# Fitting a nanobody to the helices of an ArnR1-like protein

The site on this ArnR1-like winged helix-turn-helix domain-containing protein, from Candidatus Marsarchaeota group 2, poses a problem of mixed chemistry. Its helices set leucine, valine and methionine beside lysine, arginine and glutamine, so a binder must cover greasy surface without stranding polar groups. All structures and outcomes here come from computation, and none has been checked at the bench.

Target sequence: MERQRFDFLNLSVRGLVVLLMTKKKGYICTQDVRKLYSLHKRSKRSAGFLVNMVENGHLKRVARDRYVLTPKAELAIDLLMKRLQLLTQQEIDGKVPQMVTV

Starting nanobody: QVQLVESGGGLVQAGGSLRLSCGASGTILIILGMGWYRQASGKQRELVASITFLGNPIYADSVKGRFTISRDNAKNTVYLQMNSLKPEDTAVYYCKAIPLLSDGFPAYWGQGTQVTVSS

Predicted starting complex, target first:
């Protein structure tokens, strides 16, 4: 696994959810984060959360209350999706675990 | 913590169609991947189709062009549209899901649904 994947894995579960929803929608705003957090009983820090993700290199602000993925975050999401597909292929080939060599 | 319920299996004549559904319930934020596997009597379980949260599908060669996987992320549900069914498609079909949970992303399996394709 590349170092950028390790940086991605240091995200909280909530951070990862925000990145995935941003990828699907194309952007994210504070209202999206408030809706997401109401599922977790922690709902009042949406703007601070997005600013923190910008500071950590996961999001970029492109307009008032509009954030998009950085190239770093796009790569991390792509690597996660590819890992899921690789694990699915290993399950198909499951009699031979040696394909997971470095 | 997560339960998968398959539906839509049954008996169908060759050339016919079926649509399988699998719904995931429990405390789930996002399902990263969902898919369908099948196991014919006396054979190993094999991938039929899978789809990521972002909609990227994979198909086994034996079903390409005949089967279509799709998902509804809001309902945490995956579908398999099976067209042009052949007797060789007869198997127990299992749903698999990889949810994103607070403590990781483990794999979950359904109990299976029988698909029987008669000549």
């Amino acid at each position: 696994m590349e170092r950028q994947r390790f940086d991605f894995l240091n995200l909280s579960v909530r951070g990862l959810v925000v990145l995935l929803m941003t990828k699907k929608k194309g952007y994210i705003c504070t209202q999206d984060v408030r809706k997401l957090y109401s599922l977790h009983k922690r709902s009042k820090r949406s703007a601070g959360f997005l600013v923190n993700m910008v500071e950590n290199g996961h999001l970029k602000r492109v307009a008032r209350d509009r954030y998009v993925l950085t190239p770093k975050a796009e790569l991390a999401i792509d690597l996660l999706m590819k890992r899921l597909q690789l694990l699915t292929q290993q399950e198909i080939d499951g009699k031979v675990p040696q394909m997971v060599t470095v | 913590q997560v339960q998968l319920v398959e539906s839509g299996g049954g008996l169908v004549q060759a050339g016919g169609s079926l649509r399988l559904s699998c719904g995931a319930s429990g405390t789930i934020l996002i399902i990263l991947g969902m898919g369908w596997y099948r196991q014919a009597s006396g054979k190993q379980r094999e991938l039929v189709a899978s789809i990521t949260f972002l909609g990227n599908p994979i198909y086994a060669d034996s079903v390409k062009g005949r089967f279509t996987i799709s998902r509804d992320n809001a309902k945490n549900t995956v579908y398999l549209q099976m067209n042009s069914l052949k007797p060789e498609d007869t198997a127990v079909y299992y749903c698999k899901a990889i949810p994103l949970l607070s403590d990781g992303f483990p794999a979950y399996w359904g109990q299976g649904t029988q698909v029987t394709v008669s000549s």

Numbering runs sequentially along each chain, not by an antibody scheme. Residues belong to the nanobody unless marked as the target's. Each variant is built on and compared with the current lead, initially the starting nanobody.

## The hydrophobic patch under the loops

Problem: What follows from I to Y at position 30 and F to L at 53? I30 in CDR1 rests on target V17, L20 and M21, and F53 in CDR2 on target L20, M21 and K24.

Solution: Predicted binding is weaker, and no reliable pose emerges. A hydroxyl on greasy surface or the loss of a ring could be responsible.

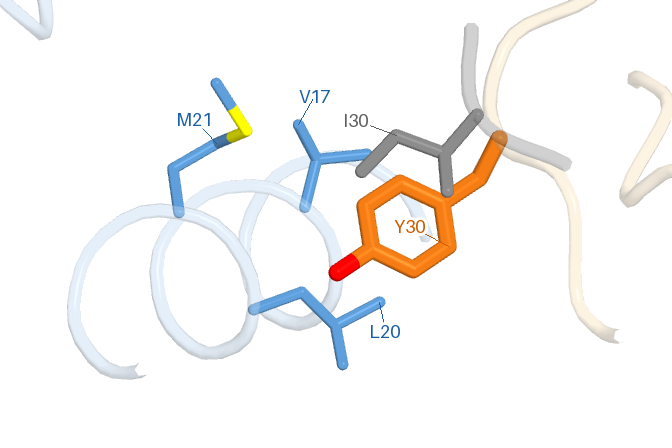
I to Y at 30, overlaid on the earlier pose by target V17, L20 and M21, with the old side chain gray, the new orange and target residues blue. The close-ups each come from a single predicted structure, whose polar contacts are dashed; the text counts only contacts that most of the models share.

Problem: How does F to K at position 53 fare with L to I at 100 and L to F at 101? F53 covers the same patch, while in CDR3, L100 meets target V13 and L16 and L101 grazes target V13.

Solution: Computed binding goes down, again without a trustworthy pose. Lysine near target K24 may be repelled, but that is conjecture.

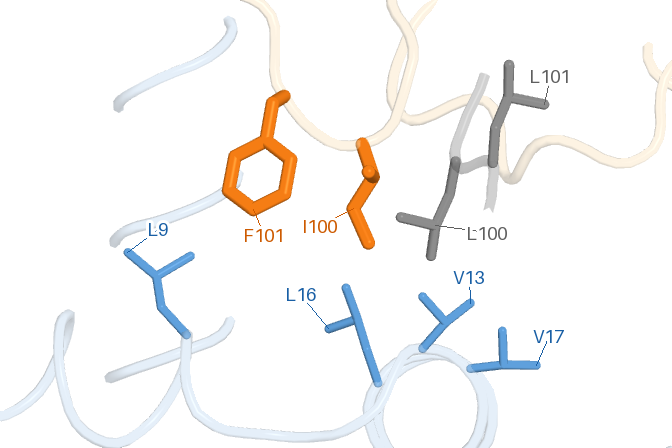
L to I at 100 and L to F at 101, overlaid on the earlier pose by target V13, L16 and V17.

Problem: What about L to F at both positions 32 and 100? L32 lies against target L84, and L100 against target V13 and L16.

Solution: The pair is predicted to be deleterious. The rings may be too bulky, though the placement is too uncertain to tell.

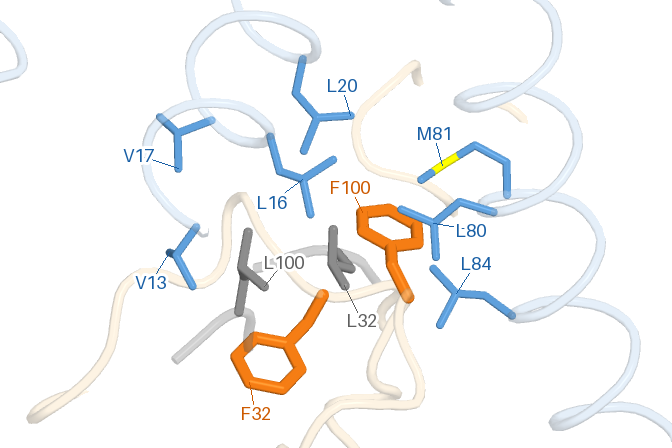
L to F at 32 and 100, overlaid on the earlier pose by target V13, L16 and L84.

## The helix bearing target L84 and Q85

Problem: What comes of G to I at position 33, in CDR1, and F to M at 105, in CDR3? Neither original residue touches the target consistently.

Solution: Computed binding goes up sharply, and this variant becomes the current lead. In a shifted pose, I33 meets target L84 and Q85, M105 meets target L84 and M99, and S50 hydrogen-bonds to target Q85. Burying target L84 from two sides probably helps, though the credit cannot be divided.

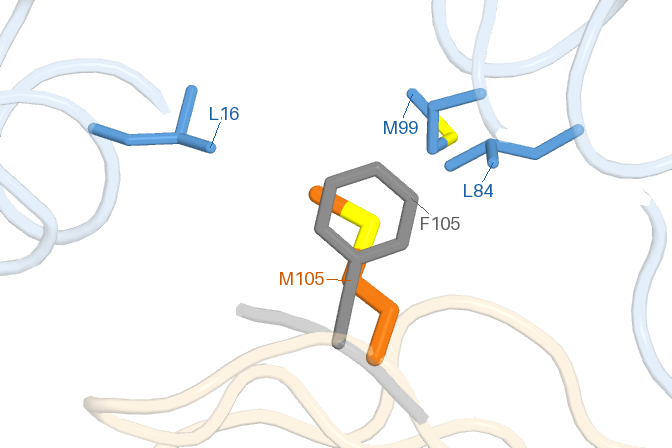
F to M at 105, with target L16, L84 and M99.

Problem: How does the lead respond to T to D at position 52, F to I at 53 and L to I at 101? T52 contacts target M81 and Q85, F53 covers target L20 and K24, and L101 brushes target V13.

Solution: Predicted binding is much weaker. The pose moves, D52 keeps only target M81, I53 keeps only target L20, and I101 makes no lasting contact. Thinner packing and a charge beside methionine are plausible costs.

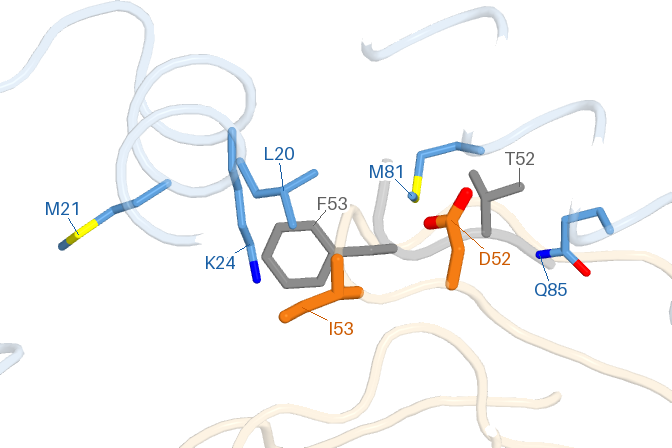
T to D at 52 and F to I at 53, with target L20, K24, M81 and Q85.

Problem: What do I to Y at position 58 and K to Y at 96 do? I58 leans on target Q85, while K96 forms a salt bridge with target E91 and a hydrogen bond to the backbone of target T88.

Solution: Computed binding goes down. The nanobody docks differently, with Y58 on target I92 and Y96 touching target P97 and hydrogen-bonding to target E91. These contacts apparently fail to replace the old ones.

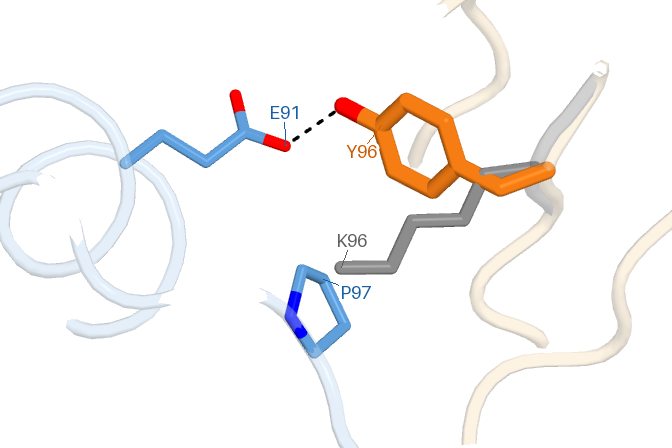
K to Y at 96, with target E91 and P97 and the old binder overlaid on the new pose.

## CDR3, the target's tail and the neighbouring loops

Problem: What is the effect of S to E at position 102, D to S at 103 and A to I at 107? S102 skims target V13, D103 has no stable partner, and A107 skims target G94 and V96.

Solution: The set is predicted to be beneficial and becomes the current lead. E102 rests on target V13, while S103 stays free. I107 lies against target P97 and V100 and makes a backbone-to-backbone hydrogen bond with target Q98, so engaging the tail may contribute.

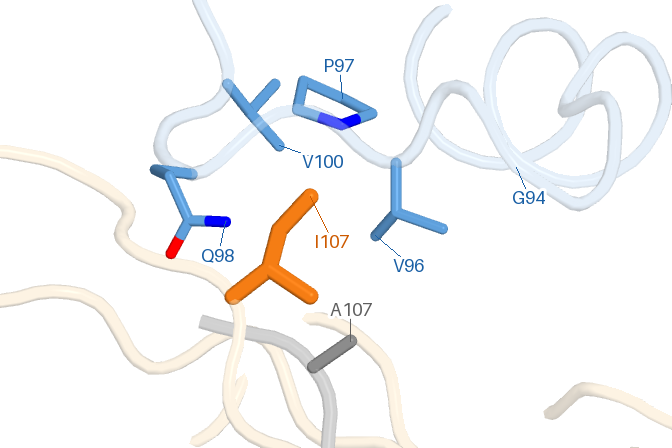
A to I at 107, with target P97, Q98 and V100.

Problem: Where do I to W at position 33, L to V at 54 and I to L at 107 take the design? I33 touches target L84, L54 spans target K23, K24 and M81, and I107 holds the tail.

Solution: Predicted binding is weaker. W33 adds target Q85 and T88, but V54 loses both lysines and L107 only brushes target E91 and V100. Those losses seem to outweigh the added surface.

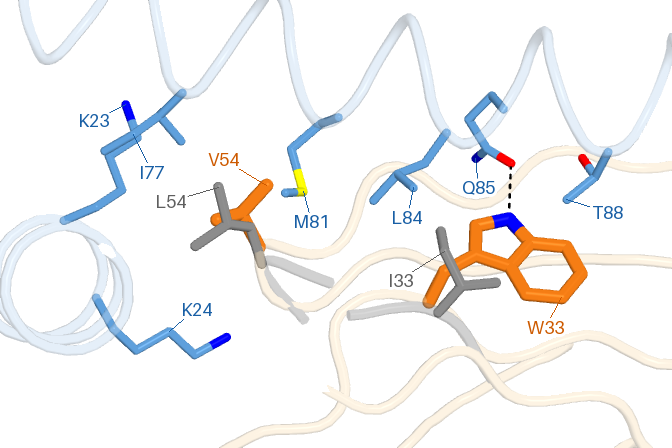
I to W at 33 and L to V at 54, with target K23, K24, M81, L84 and Q85.

Problem: What about L to F at position 100, P to V at 106 and I to F at 107? L100 sits on target V13 and L16, P106 on target M99, and I107 on target P97 and V100.

Solution: Computed binding goes down. In an altered pose, F100 trades target L16 for V17, V106 grazes target V96, and F107 moves to target E91 and G94 through V96. Losing the backbone bond to the tail may matter.

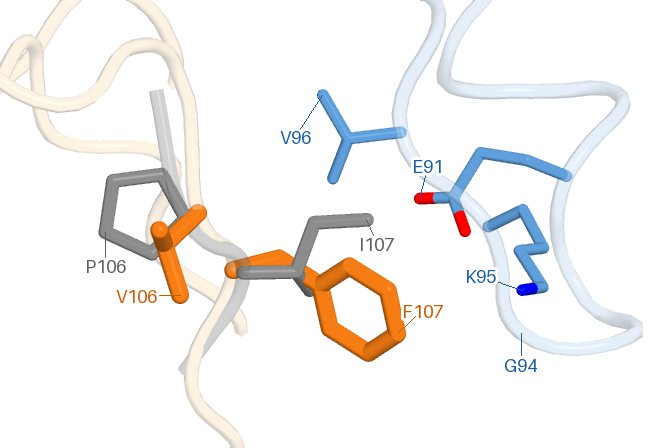
P to V at 106 and I to F at 107, with target E91, G94, K95 and V96 and the old binder overlaid on the new pose.

Problem: How do T to M at position 52, E to Y at 102 and M to W at 105 fare? T52 touches target M81 and Q85, and E102 target V13. M105 now contacts target V100 and V102, pairing backbones with the former.

Solution: The combination is predicted to be deleterious. M52 adds target L84, Y102 lies on target R14, and W105 leaves the tail for target Q4, F6, L80 and L84. The contacts offer no clear explanation.

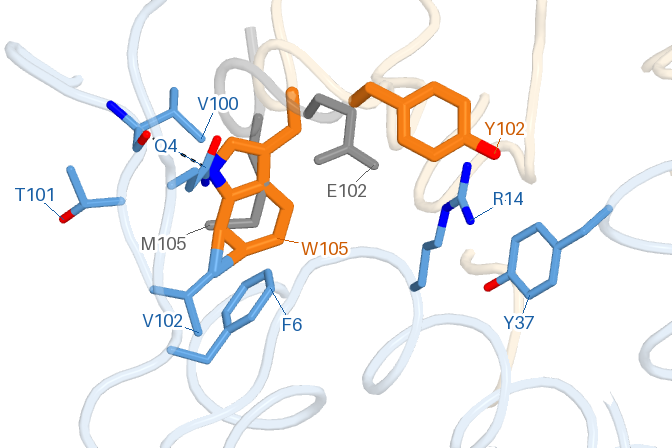
E to Y at 102 and M to W at 105, with target Q4, F6, R14 and V100.

Problem: What follows from I to F at position 30, L to I at 101 and P to G at 106? I30 covers target V17, L20 and M21, L101 grazes target V13, and P106 touches target M99.

Solution: Predicted binding is stronger, making this the current lead. F30 keeps the same partners, I101 remains marginal, and G106 lets go. The pose shifts, bringing L32 onto target L20 and M81 and I33 onto target M81. A ring without tyrosine's hydroxyl may suit the patch, or glycine's flexibility may let CDR1 settle.

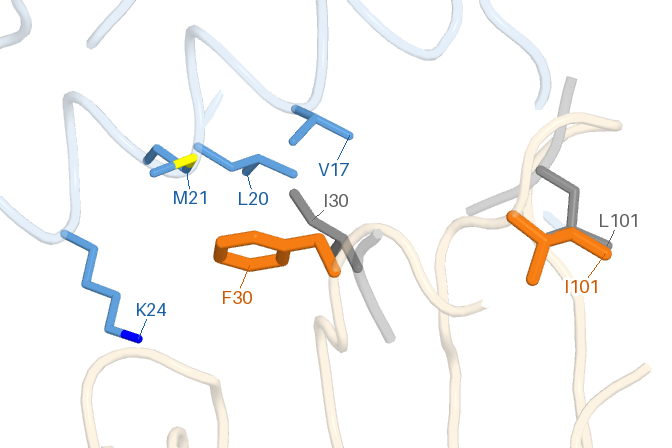
I to F at 30 and L to I at 101, with target V17, L20 and M21.

## The surface around target M81

Problem: What happens with S to P at position 50, T to D at 52 and F to N at 53? S50 hydrogen-bonds to target Q85, T52 meets target M81 and Q85, and F53 now spans target L20, K23, K24 and M81.

Solution: Computed binding goes down steeply. The pose slides, P50 rests on target T88, and D52 and N53 barely reach the target. Both S50 and N56 lose their hydrogen bonds to target Q85, probably compounding the lost packing.

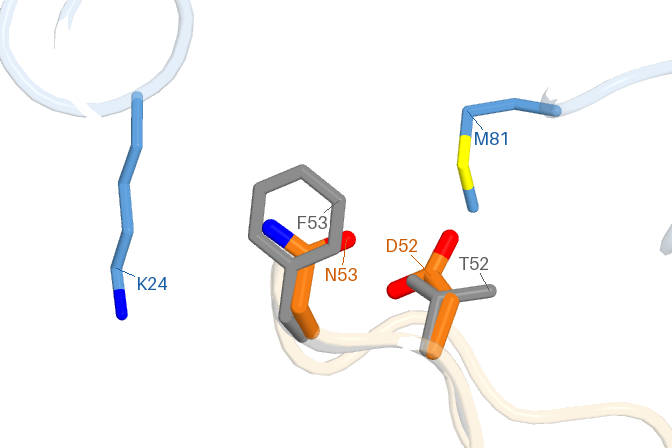
T to D at 52 and F to N at 53, with target K24 and M81 and the old binder overlaid on the new pose.

Problem: What of T to N at position 52 and N to R at 56? T52 lies on target M81 and Q85, and N56 has a backbone hydrogen bond with target Q85.

Solution: Predicted binding is weaker. N52 only skims its partners and R56 has no dependable contact, suggesting a looser hold on this helix.

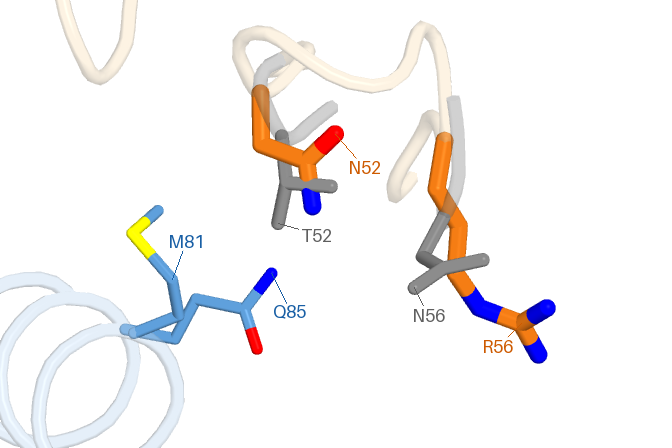
T to N at 52 and N to R at 56, with target M81 and Q85.

Problem: How does the interface take F to Q at position 53 and I to S at 58? F53 bridges target L20, K23, K24 and M81, while I58 touches target Q85.

Solution: The pair is predicted to be strongly deleterious. S58 still reaches target Q85, but Q53 merely grazes target M81, which L32 and I33 lose. An amide probably cannot replace a ring covering hydrophobic residues and lysine stems.

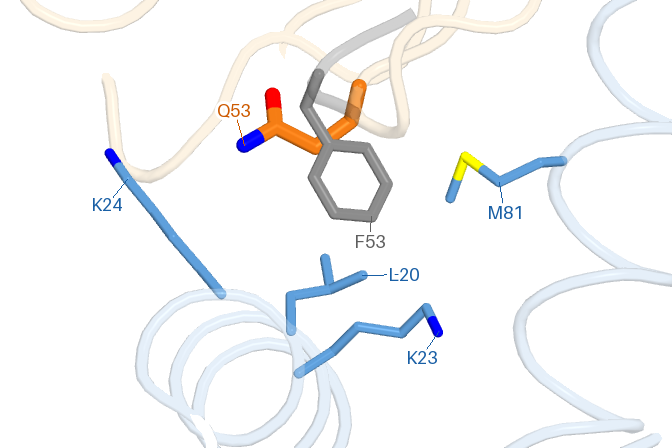
F to Q at 53, with target L20, K23, K24 and M81.

Problem: What results from L to R at position 32, I to T at 33 and K to T at 96? L32 contacts target L20, M81 and L84, I33 contacts target M81, L84 and Q85, and K96 now just brushes target T88.

Solution: Computed binding goes down markedly. In a shifted pose, R32 hydrogen-bonds to target T88 and the backbone of target L84, but both threonines lose contact. The new bonds likely cannot repay the lost hydrophobic burial.

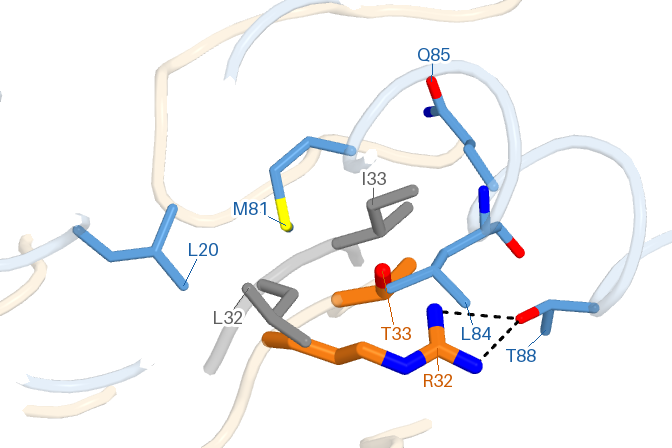
L to R at 32 and I to T at 33, with target L20, M81, L84 and T88.

Problem: What if T to N at position 52 and N to R at 56 come with M to E at 105? T52 and N56 engage target Q85, T52 also meets target M81, and M105 now rests on target L84.

Solution: Predicted binding is far weaker. The pose shifts, N52 hydrogen-bonds to target Q85, R56 nears the like charge of target K82, and E105 abandons target L84. The first two substitutions cost less on their own, which implicates glutamate at 105, perhaps through lost hydrophobic cover.

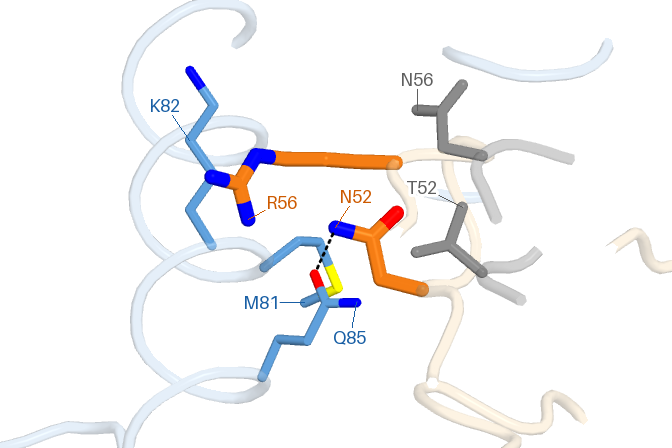
T to N at 52 and N to R at 56, with target M81, K82 and Q85.

## What this target wants

The best design carries F30, I33, I101, E102, S103, M105, G106 and I107. Its modelled interface is confident, and its predicted binding is far stronger than the starting nanobody's.

Final nanobody: QVQLVESGGGLVQAGGSLRLSCGASGTILFILIMGWYRQASGKQRELVASITFLGNPIYADSVKGRFTISRDNAKNTVYLQMNSLKPEDTAVYYCKAIPLIESGMGIYWGQGTQVTVSS

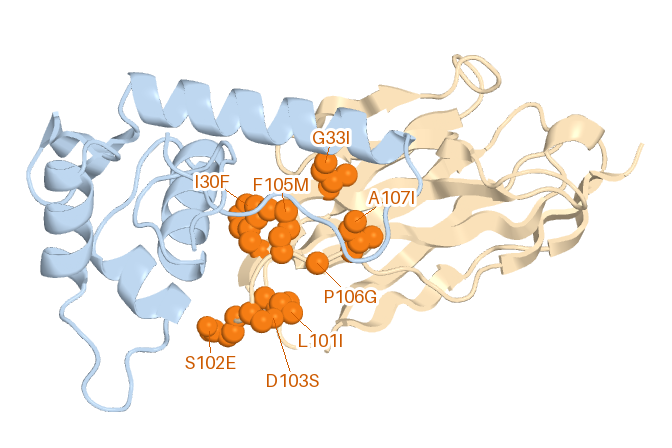
The whole final complex, with the target pale blue, the binder pale orange and side chains that differ from the start as orange spheres.

The predictions favor continuous hydrophobic cover: phenylalanine at 30 over target V17, L20 and M21, phenylalanine at 53 between target L20, K23, K24 and M81, and aliphatic side chains at 32, 33 and 105 around target L84. L100 extends this cover to target L16 and V17.

They favor polar partners alongside it, with S50 and N56 hydrogen-bonding to target Q85, compact T52 beside them, and E102 forming a salt bridge with target R14. The tail contacts do not persist in the final model, so they look less essential.

Substitutions mostly come in groups, so individual preferences remain inferences. The predictions argue against replacing F53 or T52, putting polar or charged side chains at 32, 33 or 105, placing arginine near target K82, and adding bulky rings merely to gain contacts.